# A nanobody against the sulfur reduction protein DsrE

The surface of DsrE covered by this nanobody includes the target's N-terminus, the alanine-rich end of a helix, neighboring strands, and a loop bearing glutamates and a tryptophan.

Target sequence: MSDLKLVLHVSEADRWHAALGNLVNLTALDDVPDVRVVANGSAVYVLQGEHDQLSHMAKAAAKGVVFQVCQNSLKAHDIPEKALPEWAATVPNGVLALAEAQQGGFAYIKP

Starting nanobody: DVQLQASGGGSVQAGGSLRLSCVASQNVESFFWMGWYRQVPGSQRERVALIHKEDTYYAGSVEGRFTISRDNAKNSIYLQMNNLKPEDSAVYYCRAFSRGLYWGQGTQVTVSS

Here is the predicted structure of the unmutated complex.
């Protein structure tokens, strides 16, 4: 695993295709960086149910990618936390999670 | 709610070995993954090793020297650290993940030249 630390910020549902392309490439490296994904806004809609994008996210999570989902965004969209997959954690505020990650040395990436 | 207790740290000369243990307050199979992190004062916590089901992942700086393992019967994960170097000196933390992120208390490892 690499010394690099990345936090990907996905705030819109239609940006997951780009974010997943990044995750596939990053997790295929010989030296996989420490990757965190923070989802807020409409991006949180995609983190429920069963579909191909969610399957790809699960594969990334199994390689240690941490998915953090904004509770405020879930509430705003009437999505219960129990609808999320087991590999997705919640955080009270996605913006604060992004700030805390950057204070922890994670480089900010907006796909 | 979830408690993780790390132990097994200590002082050792370079080339020596230590084994860290982390006991969970619940079944370790209930976590999506578990792992070990380390922190040198004034630096960020760095990922050392992860375990998910049968798959293990290691930082390049410890590959071949460290081994993470899981014992479901003892609700524990371990970090076997061989051929220790002074740059391995740090506080080591265990971590668990399943819908939440949980940290254990740190255990100090000191490797002298």
């Amino acid at each position: 695993m690499s010394d690099l630390k990345l936090v990907l910020h996905v705030s819109e549902a239609d940006r997951w295709h780009a974010a997943l392309g990044n995750l596939v490439n990053l997790t295929a490296l010989d030296d996989v960086p420490d990757v965190r994904v923070v989802a807020n806004g409409s991006a949180v809609y995609v983190l429920q149910g069963e579909h191909d994008q969610l399957s790809h996210m699960a594969k990334a999570a199994a390689k240690g990618v941490v998915f953090q989902v904004c509770q405020n965004s879930l509430k705003a969209h009437d999505i219960p936390e129990k609808a999320l997959p087991e590999w997705a954690a919640t955080v009270p505020n996605g913006v604060l999670a992004l700030a805390e990650a950057q204070q922890g040395g994670f480089a900010y990436i907006k796909p | 709610d979830v408690q993780l207790q790390a132990s097994g740290g200590g002082s050792v000369q370079a080339g020596g070995s230590l084994r860290l243990s982390c006991v969970a307050s619940q079944n370790v199979e209930s976590f999506f993954w578990m792992g070990w992190y380390r922190q040198v004062p004034g630096s960020q916590r760095e990922r050392v090793a992860l375990i998910h089901k049968e798959d293990t992942y290691y930082a390049g700086s410890v590959e071949g020297r460290f081994t993470i393992s899981r014992d479901n019967a003892k609700n524990s994960i371990y970090l076997q650290m061989n051929n220790l170097k002074p740059e391995d000196s740090a506080v080591y933390y265990c971590r668990a993940f399943s819908r939440g992120l949980y940290w254990g208390q740190g255990t100090q490892v000191t490797v002298s030249s």

None of these binders has been made or assayed, and all structures and binding effects are predictions. Residues are numbered sequentially along each chain, not by an antibody scheme. Every edit is to the binder, and each variant is built from and compared with the best design so far.

## Around the target's tryptophan loop

What does Phe97→Leu do in CDR3? Predicted affinity rises, and the edit is kept. Phenylalanine lies against target Trp87, Ala88 and Ala89, whereas leucine retains only Trp87. However, binder Trp33 now reaches target Val66 and binder Leu101 reaches target Ala89, so the edit may help its neighbors settle.

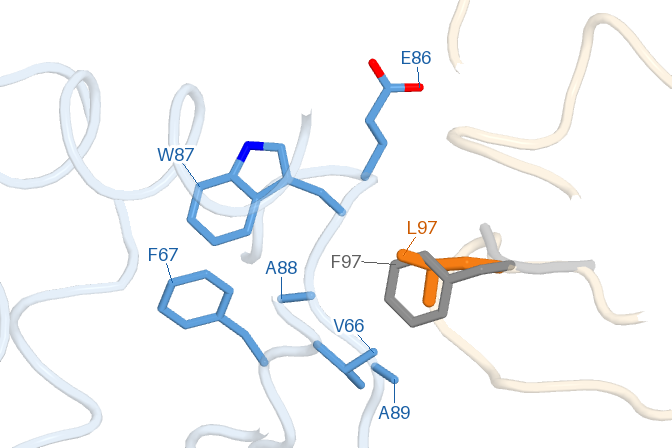
Phe97→Leu, with the old side chain gray, the new one orange, and target residues including Trp87 and Ala89 blue. The close-ups each come from a single predicted structure, whose polar contacts are dashed; a bond that most other predictions lack is treated as absent in the text.

How do His52→Asn in CDR2 and Arg99→Leu in CDR3 fare together? The calculation strongly disfavors them. Beforehand, His52 rests on target Ala62, and Arg99 hydrogen-bonds to the target backbone at Glu81, Leu84 and Glu86. The variant cannot be placed reliably on DsrE, and this pair alone cannot show which edit is responsible.

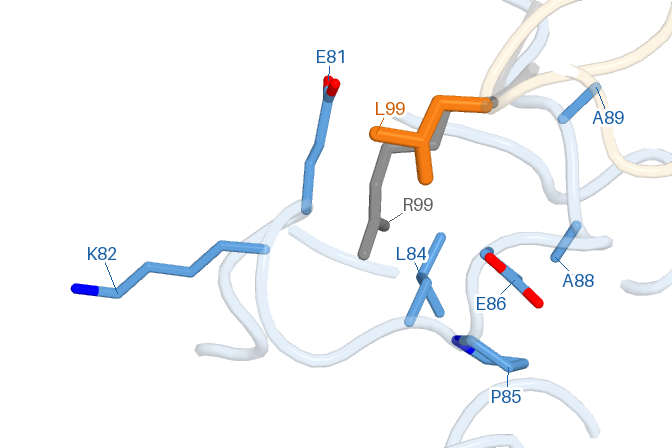
Arg99→Leu beside target Glu81, Leu84 and Glu86.

What about Arg99→Leu alone? It underperforms badly in silico, again without a dependable binding position. This edit is therefore enough to cause a large loss, probably because leucine's side chain cannot donate hydrogen bonds to the target loop's carbonyls.

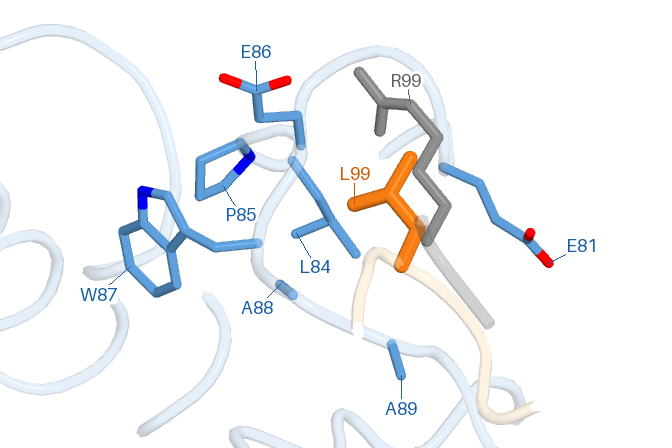
Arg99→Leu, overlaid on the earlier design's pose, near target Glu81, Leu84 and Glu86.

What follows from Gly100→Leu in CDR3? Predicted affinity falls. Glycine grazes target Ala89, and leucine only grazes Thr90. Binder Arg99 loses its backbone bond and packing with target Glu86, and binder Leu101 leaves target Ala89, suggesting that leucine disturbs the loop for little return.

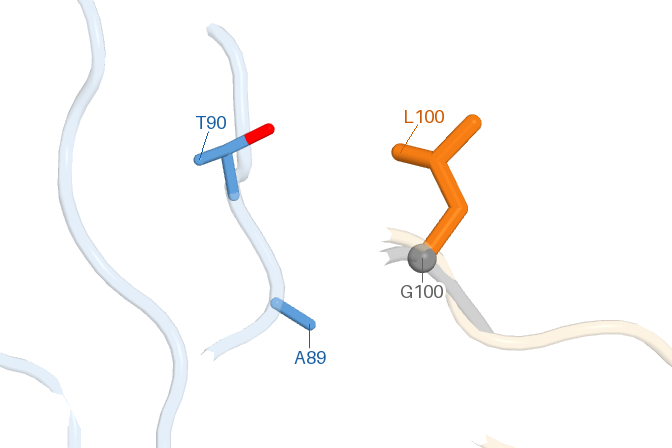
Gly100→Leu beside target Ala89 and Thr90.

## The helix end and N-terminus

How does CDR1 respond to Phe32→Leu? The edit is predicted to diminish binding greatly. The ring spans target Ala61, Ala62, Glu86 and Trp87, while the leucine variant yields no trustworthy complex. A broad aromatic face may be needed to bridge helix and loop.

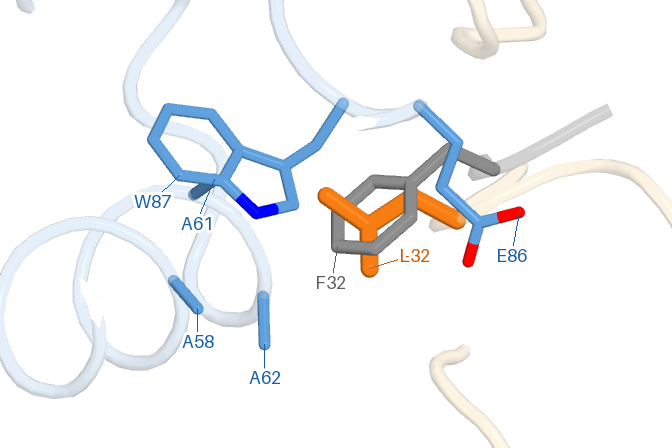
Phe32→Leu among target Ala61, Ala62, Glu86 and Trp87.

What happens with Tyr57→Arg in CDR2 plus Gly100→Arg? The variant outperforms the best design so far in silico, and both edits carry forward. Arg57 keeps tyrosine's contacts with target Met1 and Lys63 and adds a hydrogen bond to the Lys63 backbone. Arg100 gains a salt bridge to target Glu81 and a hydrogen bond to Thr90. Binder Trp33 also trades target Val66 for backbone bonds at Ala61 and Ala62. Either edit could account for the gain.

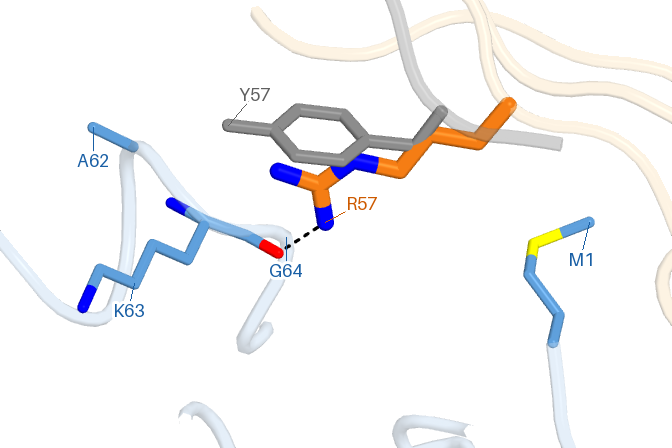
Tyr57→Arg beside target Met1 and Lys63.

Where does Phe32→His with Leu50→Ser in CDR2 lead? Predicted affinity falls steeply. Phe32's contacts with target Ala61, Ala62 and Trp87, and Leu50's with target Met1, give way to an uncertain binding arrangement. Polar replacements may suit these hydrophobic spots poorly, though their separate effects are unknown.

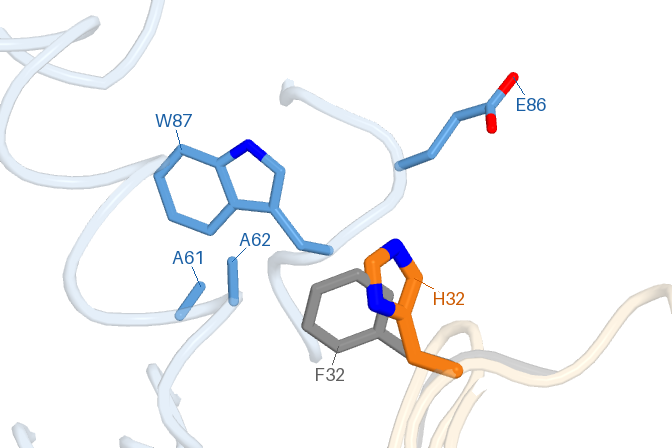
Phe32→His, overlaid on the earlier design's pose, near target Ala61, Ala62 and Trp87.

What is the effect of Arg57→Ile? It is disfavored by the calculation. Isoleucine merely brushes target Lys63 and Gly64, giving up the backbone bond and the Met1 contact, while binder Phe32 slips off target Ala62. The short, branched side chain probably lacks the reach.

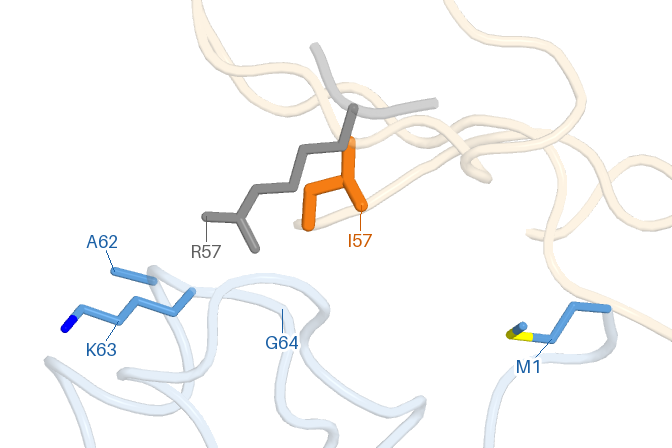
Arg57→Ile near target Met1, Lys63 and Gly64.

## CDR3 along the target's strands

How do Arg100→Thr and Leu101→Tyr perform together? They are predicted to diminish binding sharply. Arg100's links to target Glu81 and Thr90 and Leu101's contact with target Val66 are at stake, but no reliable complex emerges to show what replaces them or which edit matters.

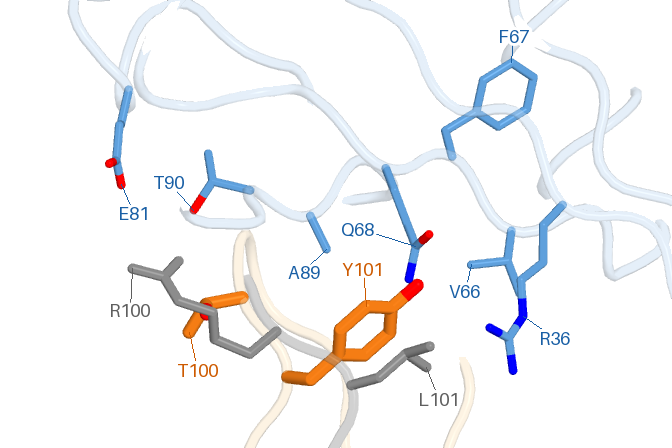
Arg100→Thr and Leu101→Tyr near target Val66, Glu81 and Thr90.

And Arg100→Ile by itself? Predicted affinity is about unchanged, so arginine stays. Isoleucine only skims target Ala89 and Thr90, and binder Leu101 loses target Val66. The salt bridge to target Glu81 apparently contributes little, perhaps because water competes for both charges.

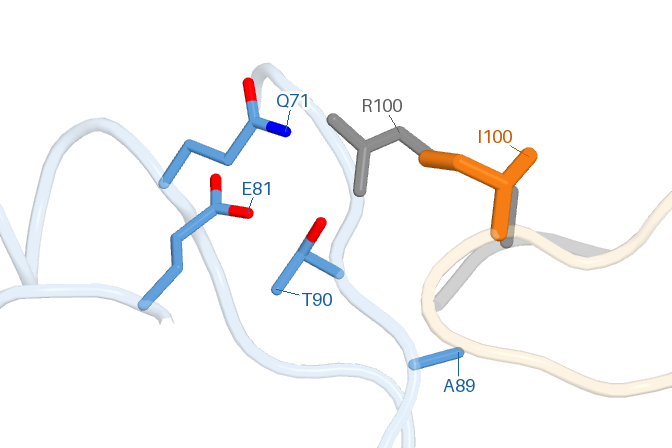
Arg100→Ile near target Glu81, Ala89 and Thr90.

What does Arg99→Tyr bring? It underperforms by a wide margin in silico. In the best design so far, Arg99 bonds to the target backbone at Leu84, Pro85, Ala88 and Thr90. Tyrosine makes only faint contacts elsewhere, including target Gln68 and Val91. Like leucine, it presumably cannot replace arginine's array of hydrogen-bond donors.

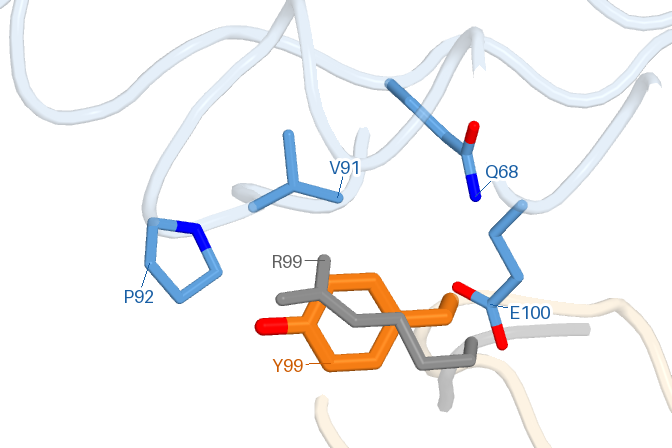
Arg99→Tyr, with the old binder overlaid on the new pose, near target Gln68, Val91 and Glu100.

## The CDR2 and CDR3 contacts

How does Tyr58→Glu in CDR2 combine with Leu101→Val? The calculation disfavors the pair. Position 58 loses its backbone-to-backbone bond with target Met1, and valine hardly reaches target Val66, where leucine sits snugly. Either loss could explain the result.

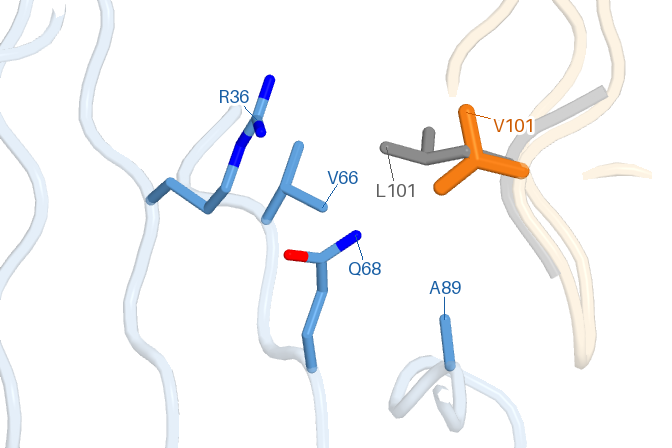
Leu101→Val near target Val66, Gln68 and Ala89.

What comes of Arg57→Lys? The two perform about equally in silico, and arginine remains. Lysine packs less against target Lys63 but preserves the bond to its backbone and the Met1 contact, suggesting that either long, positive side chain serves.

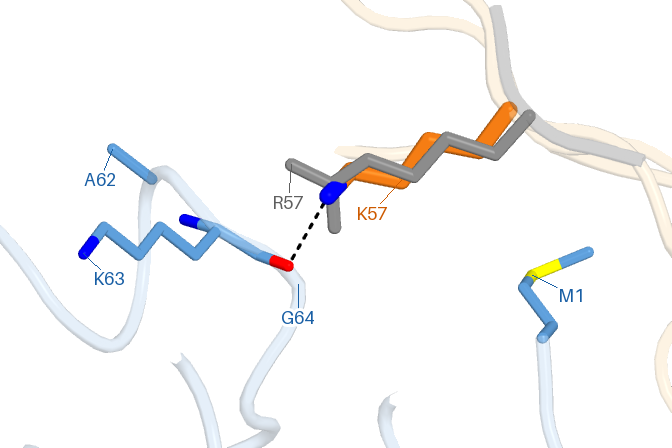
Arg57→Lys beside target Met1 and Lys63.

How does Leu97→Tyr compare? Predicted affinity holds roughly steady, and leucine is retained. Leucine at this stage contacts target Val66, while tyrosine adds Trp87, Ala89 and backbone bonds at Phe67 and Trp87. The contacts do not explain why this brings no gain.

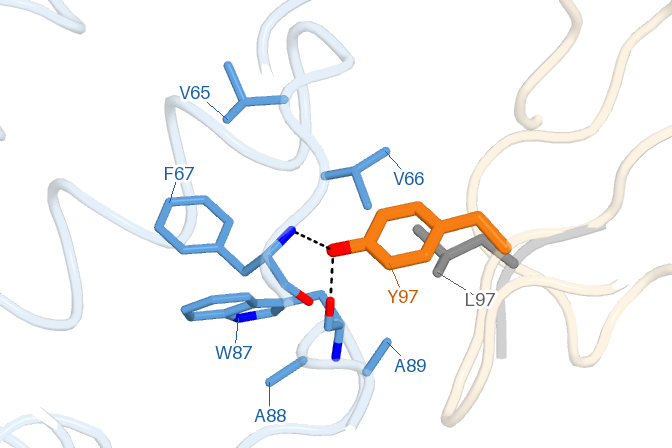
Leu97→Tyr among target Val66, Phe67, Trp87 and Ala89.

What results from Arg57→Gly with Tyr58→Trp? A large fall in predicted affinity. Glycine makes no lasting contact and tryptophan only grazes target Lys63, so the bonds to the Lys63 and Met1 backbones disappear. Binder Trp33 also loses its hydrogen bonds to the helix. Together, the edits seem to loosen CDR2's hold.

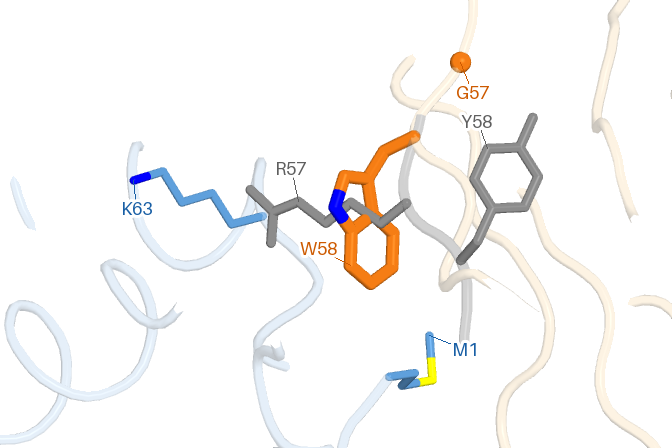
Arg57→Gly and Tyr58→Trp, with the old binder overlaid on the new pose, near target Met1 and Lys63.

What about Arg57→Trp with Ser98→Met in CDR3? This variant is heavily disfavored by the calculation. Tryptophan lies against target Val32 instead of Met1 and Lys63, while methionine firms up serine's light contact with target Glu86. Losing Arg57's contacts is a plausible cause, but methionine may share the blame.

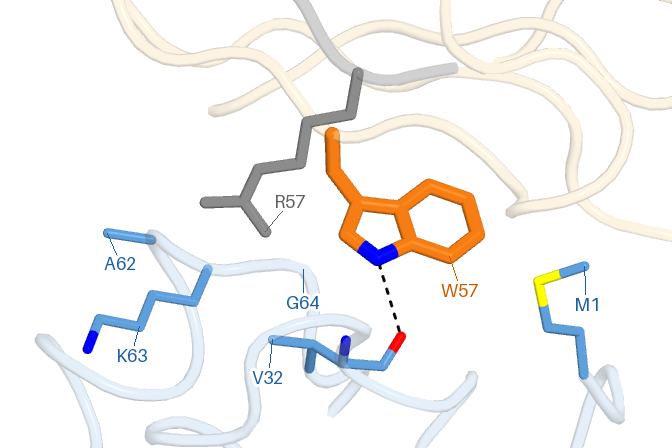
Arg57→Trp near target Met1, Val32 and Lys63.

How does Arg100→Asn fare? The calculation shows no clear preference, so arginine stays. Asparagine sits loosely by target Ala89 and Thr90, without the Glu81 salt bridge. As with isoleucine, that bridge looks dispensable, which hints that Tyr57→Arg drove the earlier paired gain.

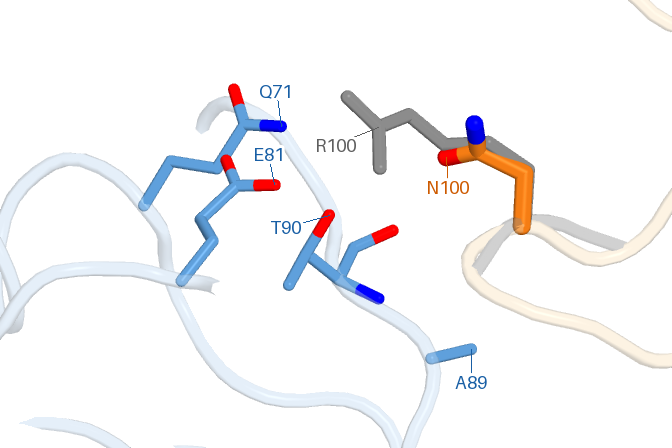
Arg100→Asn near target Glu81, Ala89 and Thr90.

## CDR1 against the helix

What does Trp33→Ile do? It is predicted to boost binding and is kept. Tryptophan bonds to the backbone of target Ala61 and Ala62 and presses on Ala62 and Gly64, whereas isoleucine touches them only lightly. Binder Phe32, His52 and Leu97 now meet target Glu86, Ala62 and Trp87, respectively, and binder Arg95 no longer sits near the like-charged target Arg36. Removing bulk may allow a better overall fit, outweighing the bonds lost from binder Arg57 to target Lys63 and from binder Arg99 to target Pro85.

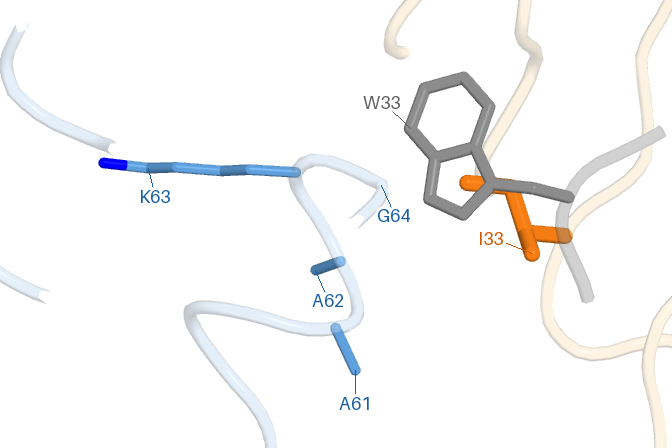
Trp33→Ile beside target Ala61, Ala62 and Gly64.

## The whole interface

The best design overall carries Trp33→Ile, Tyr57→Arg, Phe97→Leu and Gly100→Arg. It far outperforms the starting nanobody in silico, and its interface is modelled with confidence.

Final sequence: DVQLQASGGGSVQAGGSLRLSCVASQNVESFFIMGWYRQVPGSQRERVALIHKEDTRYAGSVEGRFTISRDNAKNSIYLQMNNLKPEDSAVYYCRALSRRLYWGQGTQVTVSS

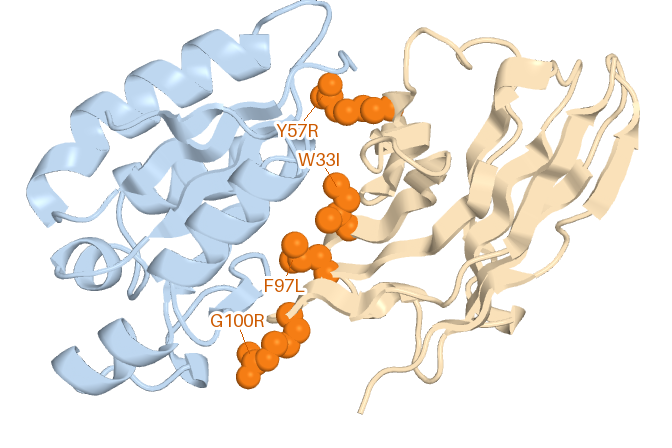
The final complex, with the target pale blue, the binder pale orange and the side chains that differ from the start as orange spheres.

The predictions favor two binder anchors: phenylalanine at 32, bridging the target's helix and Trp87, and arginine at 99, bonding to the target loop's backbone. They also favor a long, positive side chain at binder position 57, isoleucine over tryptophan at 33, and leucine or tyrosine at 97. Position 100 accepts arginine, isoleucine or asparagine, although leucine underperforms glycine in an earlier design.

Binder Leu50 and Tyr58 meet target Met1, and binder Leu101 covers target Val66. Keeping them is prudent, though they are edited only in pairs. The binder's framework residues Gln44, Arg45 and Arg47 also make contacts but are never varied.

The calculations argue against leucine at binder position 32, leucine or tyrosine at 99, and isoleucine at 57. They favor preserving the anchors and letting neighboring residues fit together over simply adding contacts.